Designing a minibinder against a NinB family protein

Our target is a NinB family protein from Burkholderiales.

Target sequence: MKKTFVLAHQTARYSAVKAVQSAPDGYMVQVSEPTRTLEQNAAQWPYLQGFADQKQLCINGSMQHVTPDDWKDVLTACWNGETRMAAFDGKVIMLPQCTRSMLKSVFSDWMEYLVAMAAQSGVEPVYKSERMAA

Starting binder: MDPFERFLAFLSPEQREQTERMLAFMDQQFLRIVEEAEEDPDSDEVDQKYYYLMEAYKAYNALYDQPSDERFQVWVDVYNDFVDFLREVANQ

A model of the two together, with the target as the first chain:
Amino acid sequence: MKKTFVLAHQTARYSAVKAVQSAPDGYMVQVSEPTRTLEQNAAQWPYLQGFADQKQLCINGSMQHVTPDDWKDVLTACWNGETRMAAFDGKVIMLPQCTRSMLKSVFSDWMEYLVAMAAQSGVEPVYKSERMAA
Amino acid sequence: MDPFERFLAFLSPEQREQTERMLAFMDQQFLRIVEEAEEDPDSDEVDQKYYYLMEAYKAYNALYDQPSDERFQVWVDVYNDFVDFLREVANQ
Repeated sequence: MKKTFVLAHQTARYSAVKAVQSAPDGYMVQVSEPTRTLEQNAAQWPYLQGFADQKQLCINGSMQHVTPDDWKDVLTACWNGETRMAAFDGKVIMLPQCTRSMLKSVFSDWMEYLVAMAAQSGVEPVYKSERMAA
Repeated sequence: MDPFERFLAFLSPEQREQTERMLAFMDQQFLRIVEEAEEDPDSDEVDQKYYYLMEAYKAYNALYDQPSDERFQVWVDVYNDFVDFLREVANQ
């Protein structure tokens, strides 16, 4: 039977060490990295959450809080100077930008822009693990 | 004392059971998120699930390193934020 340990926490690390120590001779052990794009792409979301929590957008003349996804659409459009737009049923819709398939150097430039815009705007990234209990 | 044994000694029997269930769910979701990322490499939703989950793991690791009732509650709160996000996504 194949055992898998997610090494994101100390309990799994402890259990993995115990499993290796007790394994019969001839057993195989594999340690592998998951896809690196998950961790890299996830780094944008603390900042996008920060914008969502701490800033408003003017939409149709009204200031309102919008989602991190909405902020991503706006900020990537500002960064590129270009938007993806579709026309359907007499309406124009802004299409989202994909960052995961982006070349590593282009994604790094996006992250630099995002961090700089957060600093300029007085937006702090949100790291939920760093809060105090209520 | 072994750090793992010290951590377990801090937890009540009820908290041990809760911890086992929460970590098992988090680990299952981690593996599912990896699969989802392979199936749809352009999903912001998957990346956001990963962000919430990693914050829950960080809160757990802080609790493990320095056990306290406050840190236990922070971990529970961050875990619940992750579960809430999963529910929001499932309802779309």

Every structure and binding outcome here is a computer prediction, not a measurement.

1. We begin with D47→A in the binder's third helix, where the aspartate touches the target's N41 and forms a salt bridge with its R100. Relative to the starting binder, the substitution strengthens the predicted association, and this becomes our working design. Alanine keeps the N41 contact, while the binder's D40 takes over the bridge. A charge at 47 therefore seems dispensable, and a small neutral residue may fit more comfortably.

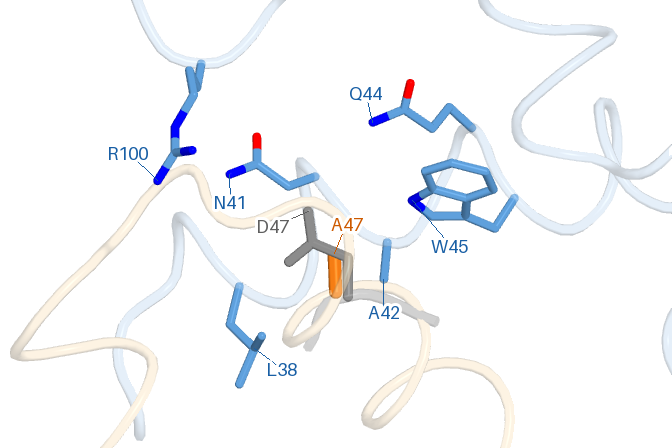
D47→A near the target's N41, W45 and R100, with the old side chain gray, the new one orange and target residues blue. The close-ups each come from a single predicted structure, whose polar contacts are dashed; the text counts only contacts that most of the models share.

2. Next comes Q48→R + Y51→W + V74→R. In helix 3, Q48 hydrogen-bonds to the target's D69 and Y51 to its V126 backbone, both touching its W45; V74, in helix 4, meets its M132. Against the working design, this variant loses on predicted affinity. R48 gains a salt bridge with D69, but W51 lacks tyrosine's hydroxyl and drops the backbone bond, while R74 only grazes M132. Those losses may outweigh the bridge.

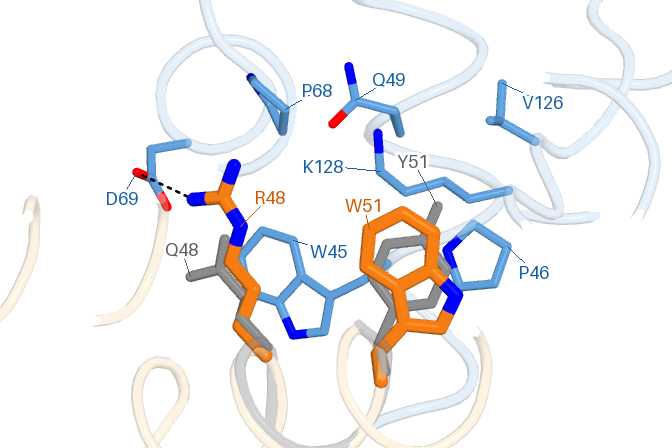
Y51→W and Q48→R beside the target's W45, P68, D69 and V126.

3. Now take N61→D in helix 3, where asparagine touches the target's H9 and hydrogen-bonds to its A8 backbone. Predicted affinity is about retained, and we keep the working design. Aspartate still meets H9 but bonds to the backbone of the target's Q10, apparently an even trade.

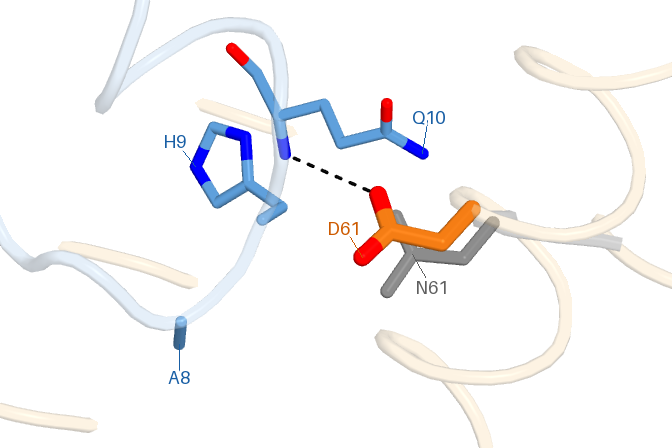
N61→D beside the target's A8, H9 and Q10.

4. Here we evaluate P41→H + D42→H + E55→T. The first two, in the loop before helix 3, meet the target's N41 and R100 respectively; E55, within that helix, hydrogen-bonds to its K128 and S129. The result is a far looser predicted binder, with no reliable placement on the target. Threonine may be too short for glutamate's bonds, though the loop substitutions could matter as much.

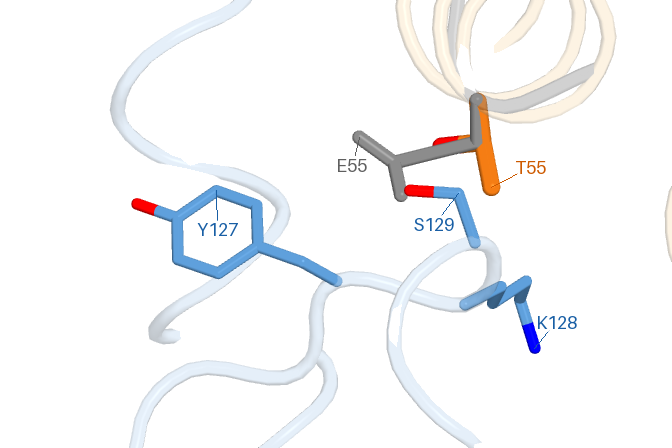
E55→T, overlaid on the working design's pose, with the target's Y127, K128 and S129.

5. Consider F30→A + D42→G + A59→T. F30, in helix 2, rests against the target's V6, the loop's D42 against its R100, and A59, in helix 3, against its S129. The binder's predicted hold is far weaker. A30 and T59 keep their partners, but G42 hardly reaches R100, and helix 2 loses contacts with the target's V6, T11 and L38. Removing the phenyl ring may unsettle that helix, and glycine may loosen the loop.

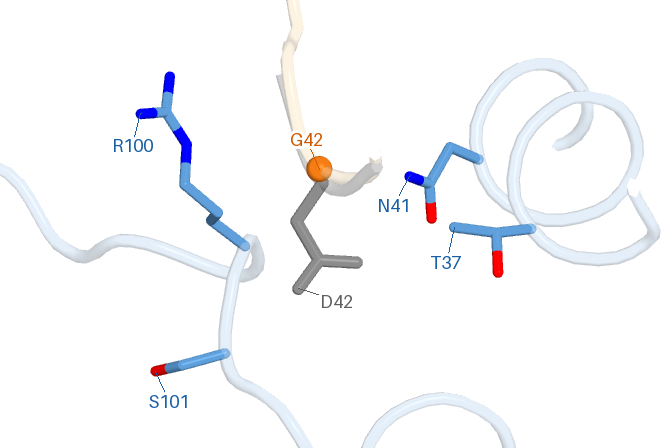
D42→G near the target's N41, R100 and S101.

6. We turn to D27→W + N61→Q + E70→F, in helices 2, 3 and 4. D27 hydrogen-bonds to the target's H9, N61 to its A8 backbone, and E70 touches its M132. Together, the substitutions greatly weaken the predicted association, leaving the binding arrangement uncertain. One possibility is that tryptophan cannot replace a compact hydrogen-bond acceptor beside H9.

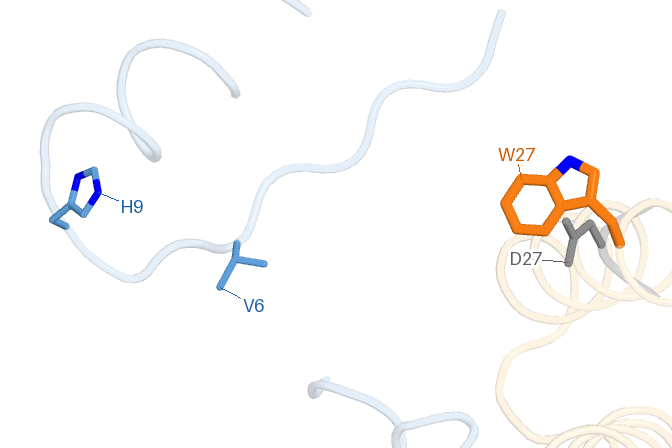
D27→W with the target's V6 and H9.

7. In Y50→L + V78→Y, the helix 3 tyrosine lies against the target's L38 and E39, and the helix 4 valine against its K128. This variant loses heavily on predicted affinity, and no dependable complex emerges. Leucine may cover too little surface, or tyrosine may crowd K128; we cannot separate the two.

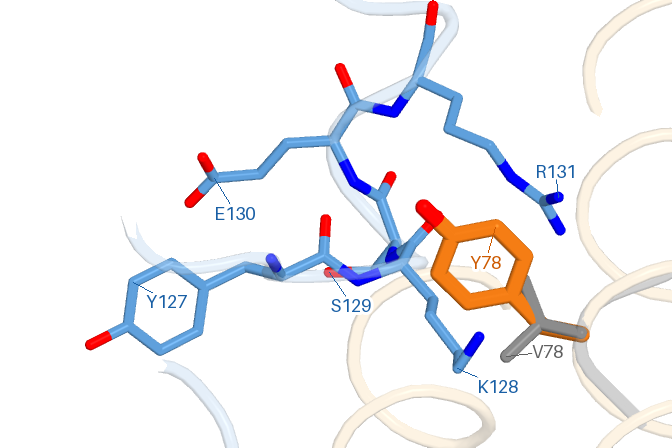
V78→Y, overlaid on the working design's pose, near the target's K128, S129 and R131.

8. A59→L changes only the helix 3 alanine facing the target's S129. Predicted affinity is diminished. Leucine still touches S129, and the binder's K58 now does too, so the contacts don't explain the decline. Perhaps this polar spot has little room for bulk, which would also fit the threonine in design 5.

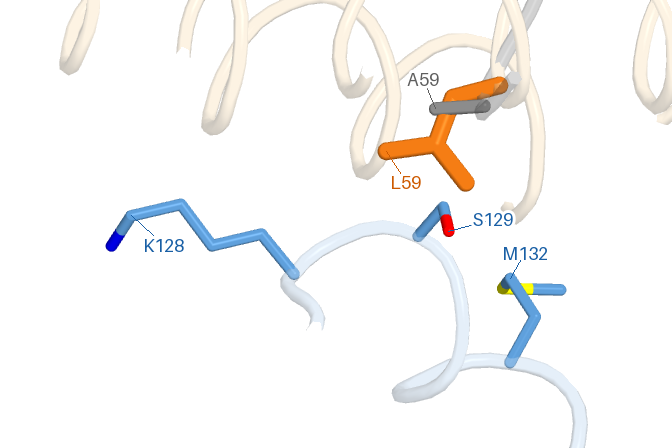
A59→L near the target's K128, S129 and M132.

9. Now we evaluate V34→Y + A47→S. V34, in helix 2, just brushes the target's P34, and A47 touches its N41. We get a tighter predicted binder, and carry both substitutions forward. Y34 spreads across the target's P34, T35 and L38 and hydrogen-bonds to the T35 backbone. S47 stays small and neutral while adding a contact with the target's A42 and a hydrogen bond to its W45. Either hydroxyl-bearing residue could supply the gain.

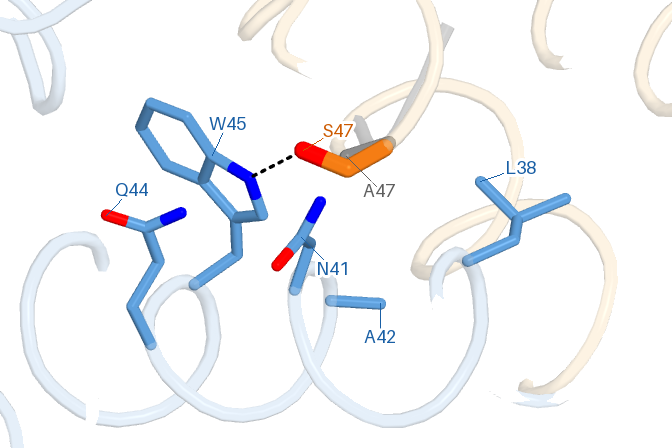
A47→S among the target's N41, A42 and W45.

10. Next is L31→F + Y34→W + D40→G. In helix 2, L31 meets the target's T4 and V6, and Y34 covers its P34, T35 and L38; the loop's D40 pairs with its R100. The predicted hold is much weaker. F31 keeps its partners, but W34 retains only T35, without the hydrogen bond, and glycine gives up the salt bridge. Those two losses are the likelier causes.

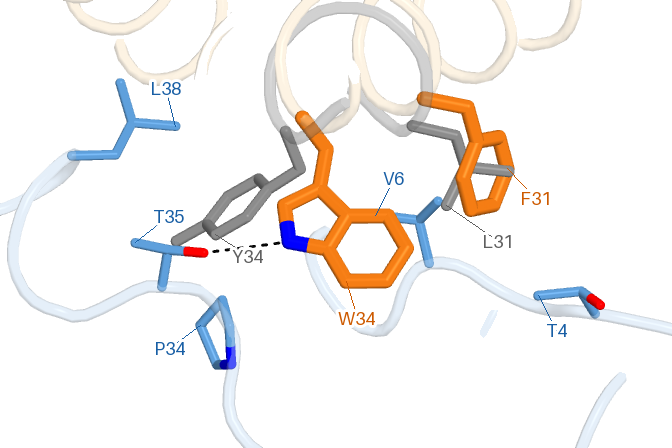
Y34→W and L31→F with the target's T4, V6, P34, T35 and L38.

11. With D27→E + Y57→I, we alter the aspartate bonded to the target's H9 and the helix 3 tyrosine lying against its A8 and H9. The pair sharply weakens the predicted association, and the binder cannot be placed with confidence. Glutamate preserves charge but adds length, and isoleucine removes a flat ring. Alongside design 6, this suggests that the fit around H9 is exacting.

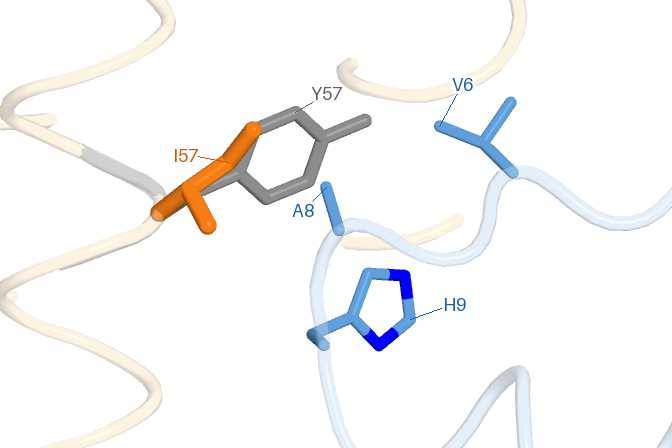
Y57→I, overlaid on the working design's pose, with the target's V6, A8 and H9.

12. Y34→K + D77→K replaces the tyrosine bonded to the target's T35 backbone and a helix 4 aspartate at the fringe of its R131. This variant loses on predicted affinity. K34 scarcely reaches T35, and K77 brings positive charge close to R131. Lost ring contacts and repulsion may both contribute.

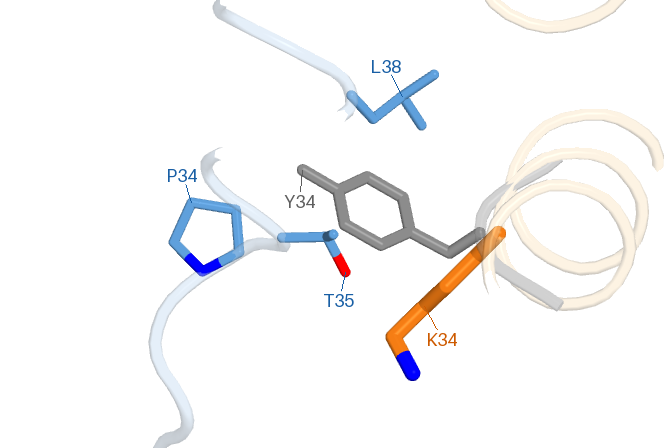
Y34→K near the target's P34, T35 and L38.

13. In P41→L + Y50→W, the loop proline makes a backbone hydrogen bond with the target's N41, and Y50 touches its L38, E39 and A42. Predicted affinity falls. L41 preserves the bond, while W50 keeps L38 and A42 but loses E39. Tyrosine may suit this partly polar patch better, or the loop may miss proline's rigidity.

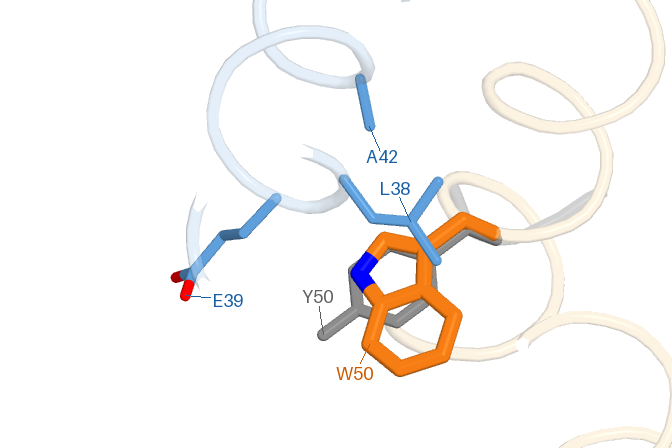
Y50→W beside the target's L38, E39 and A42.

14. We now evaluate E55→S + N61→Y + E70→F. E55 hydrogen-bonds to the target's K128 and S129, N61 bonds to its A8 and touches its H9, and E70 meets its A133. The result is a looser predicted binder. F70 adds a contact with the target's R131, but S55 loses its hydrogen bonds, and Y61 keeps A8 while leaving H9. As in design 4, position 55 may need glutamate's reach.

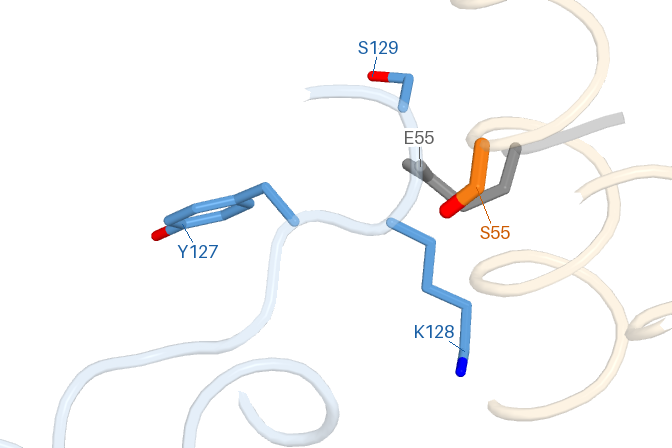
E55→S with the target's Y127, K128 and S129.

15. Take Y64→H + D81→R. Y64, in helix 3, touches the target's Q10; D81, in helix 4, forms salt bridges with its K128 and R131. The predicted hold is far weaker. H64 still meets Q10, but R81 loses both bridges, and the binder's Y51 and E55 no longer lie against K128. Reversing the charge beside this basic patch is the likely cause.

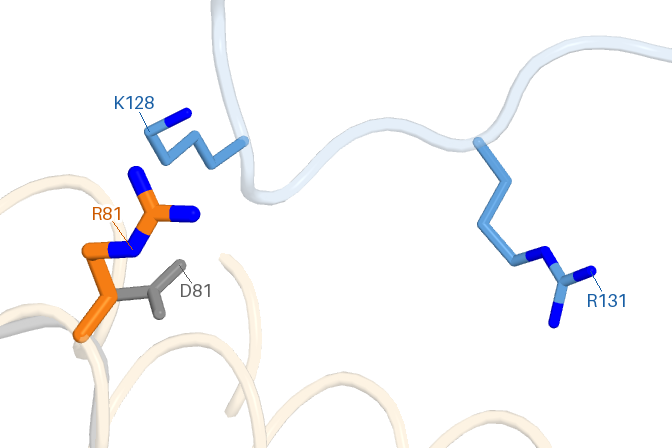
D81→R near the target's K128 and R131.

16. V46→L + Q48→H + N61→D all fall in helix 3. V46 skims the target's L38, Q48 touches its W45, and N61 bonds to its A8. These substitutions strengthen the predicted association, and all enter the working design. L46 remains peripheral, H48 meets both W45 and the target's P68, and D61 again bonds to its Q10 backbone. Since N61→D alone made little difference earlier, histidine's ring is a plausible contributor, though untested by itself.

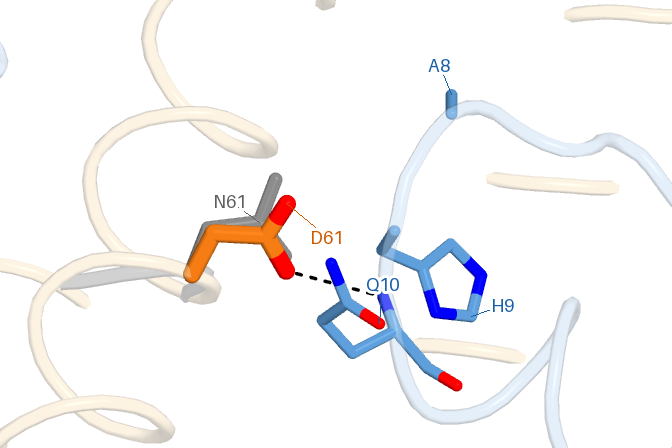
N61→D with the target's A8, H9 and Q10.

17. Next we have F30→W + Y60→A + E70→D. F30 touches the target's V6; Y60, in helix 3, covers its H9 and hydrogen-bonds to its T11; E70 grazes its M132 and A133. The variant loses on predicted affinity. W30 adds the target's P34 and D70 settles against A133, but A60 makes no consistent contact. Losing tyrosine's ring and hydroxyl probably outweighs those additions.

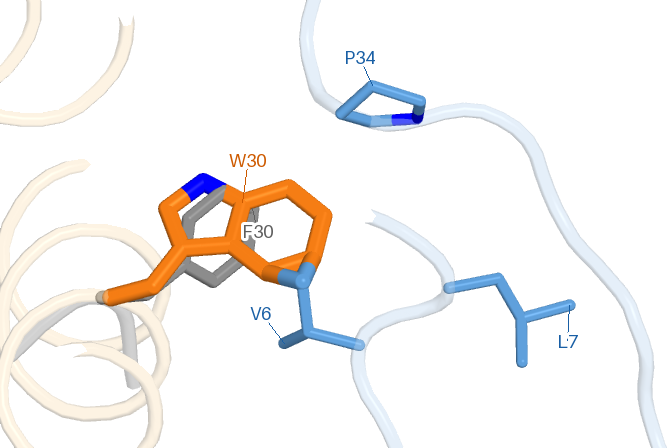
F30→W beside the target's V6, L7 and P34.

18. Consider D44→Y + D61→H + V78→Y. D44, in helix 3, touches the target's W45 and pairs with its K72; D61 bonds to its Q10, and V78 meets its K128. Predicted affinity is greatly diminished, with no trustworthy binding geometry. Tyrosine cannot preserve the K72 salt bridge, and V78→Y accompanied a similar result in design 7, but neither substitution is isolated.

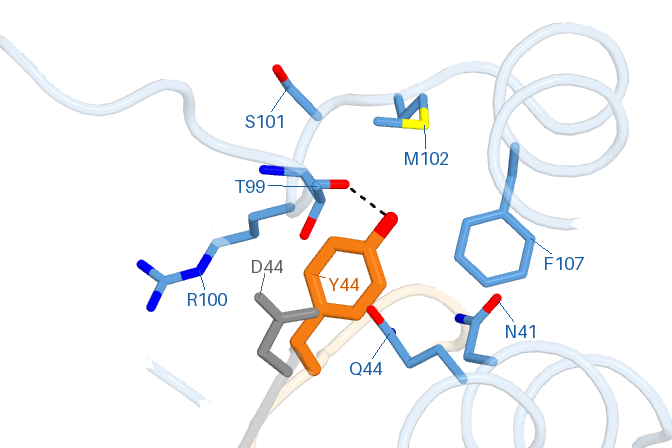
D44→Y near the target's N41, Q44 and R100.

The best overall is design 16, which carries V34→Y + V46→L + D47→S + Q48→H + N61→D. It is predicted to bind far better than the starting binder, with a confidently modelled interface.

Final binder: MDPFERFLAFLSPEQREQTERMLAFMDQQFLRIYEEAEEDPDSDELSHKYYYLMEAYKAYDALYDQPSDERFQVWVDVYNDFVDFLREVANQ

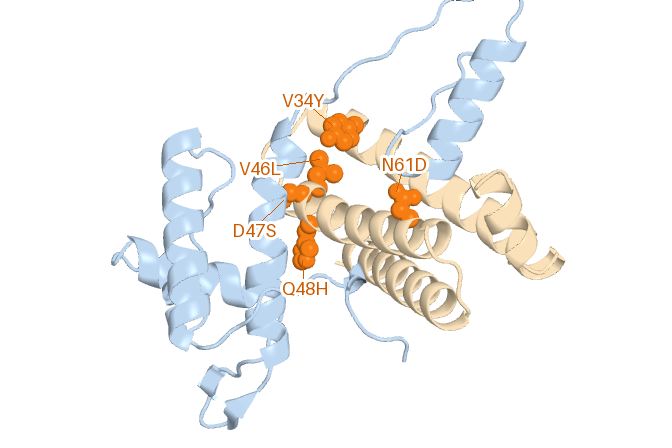
The final complex, with the target pale blue, the binder pale orange and side chains that differ from the start shown as orange spheres.

So what does this target want? Most substitutions came in groups, so these preferences are inferences. The predictions favor acidic binder residues facing the target's basic ones: D40 at R100, D44 at K72, and D81 at K128 and R131, with E55 long enough to hydrogen-bond to K128 and S129. Around the target's H9, they favor the binder's D27, Y57 and Y60, with asparagine or aspartate at 61.

They also favor tyrosines at binder positions 34 and 50, beside the target's L38, and at 51, bonding to its V126 backbone. Near the target's W45, the preference is for a small neutral residue at binder position 47, with serine offering a hydrogen bond, and perhaps histidine at 48.

On the binder, the predictions argue against positive charge at 77 or 81, extra bulk at 59 or 78, shortening E55, glycine at 40 or 42, and trading those hydrogen-bonding tyrosines for tryptophan.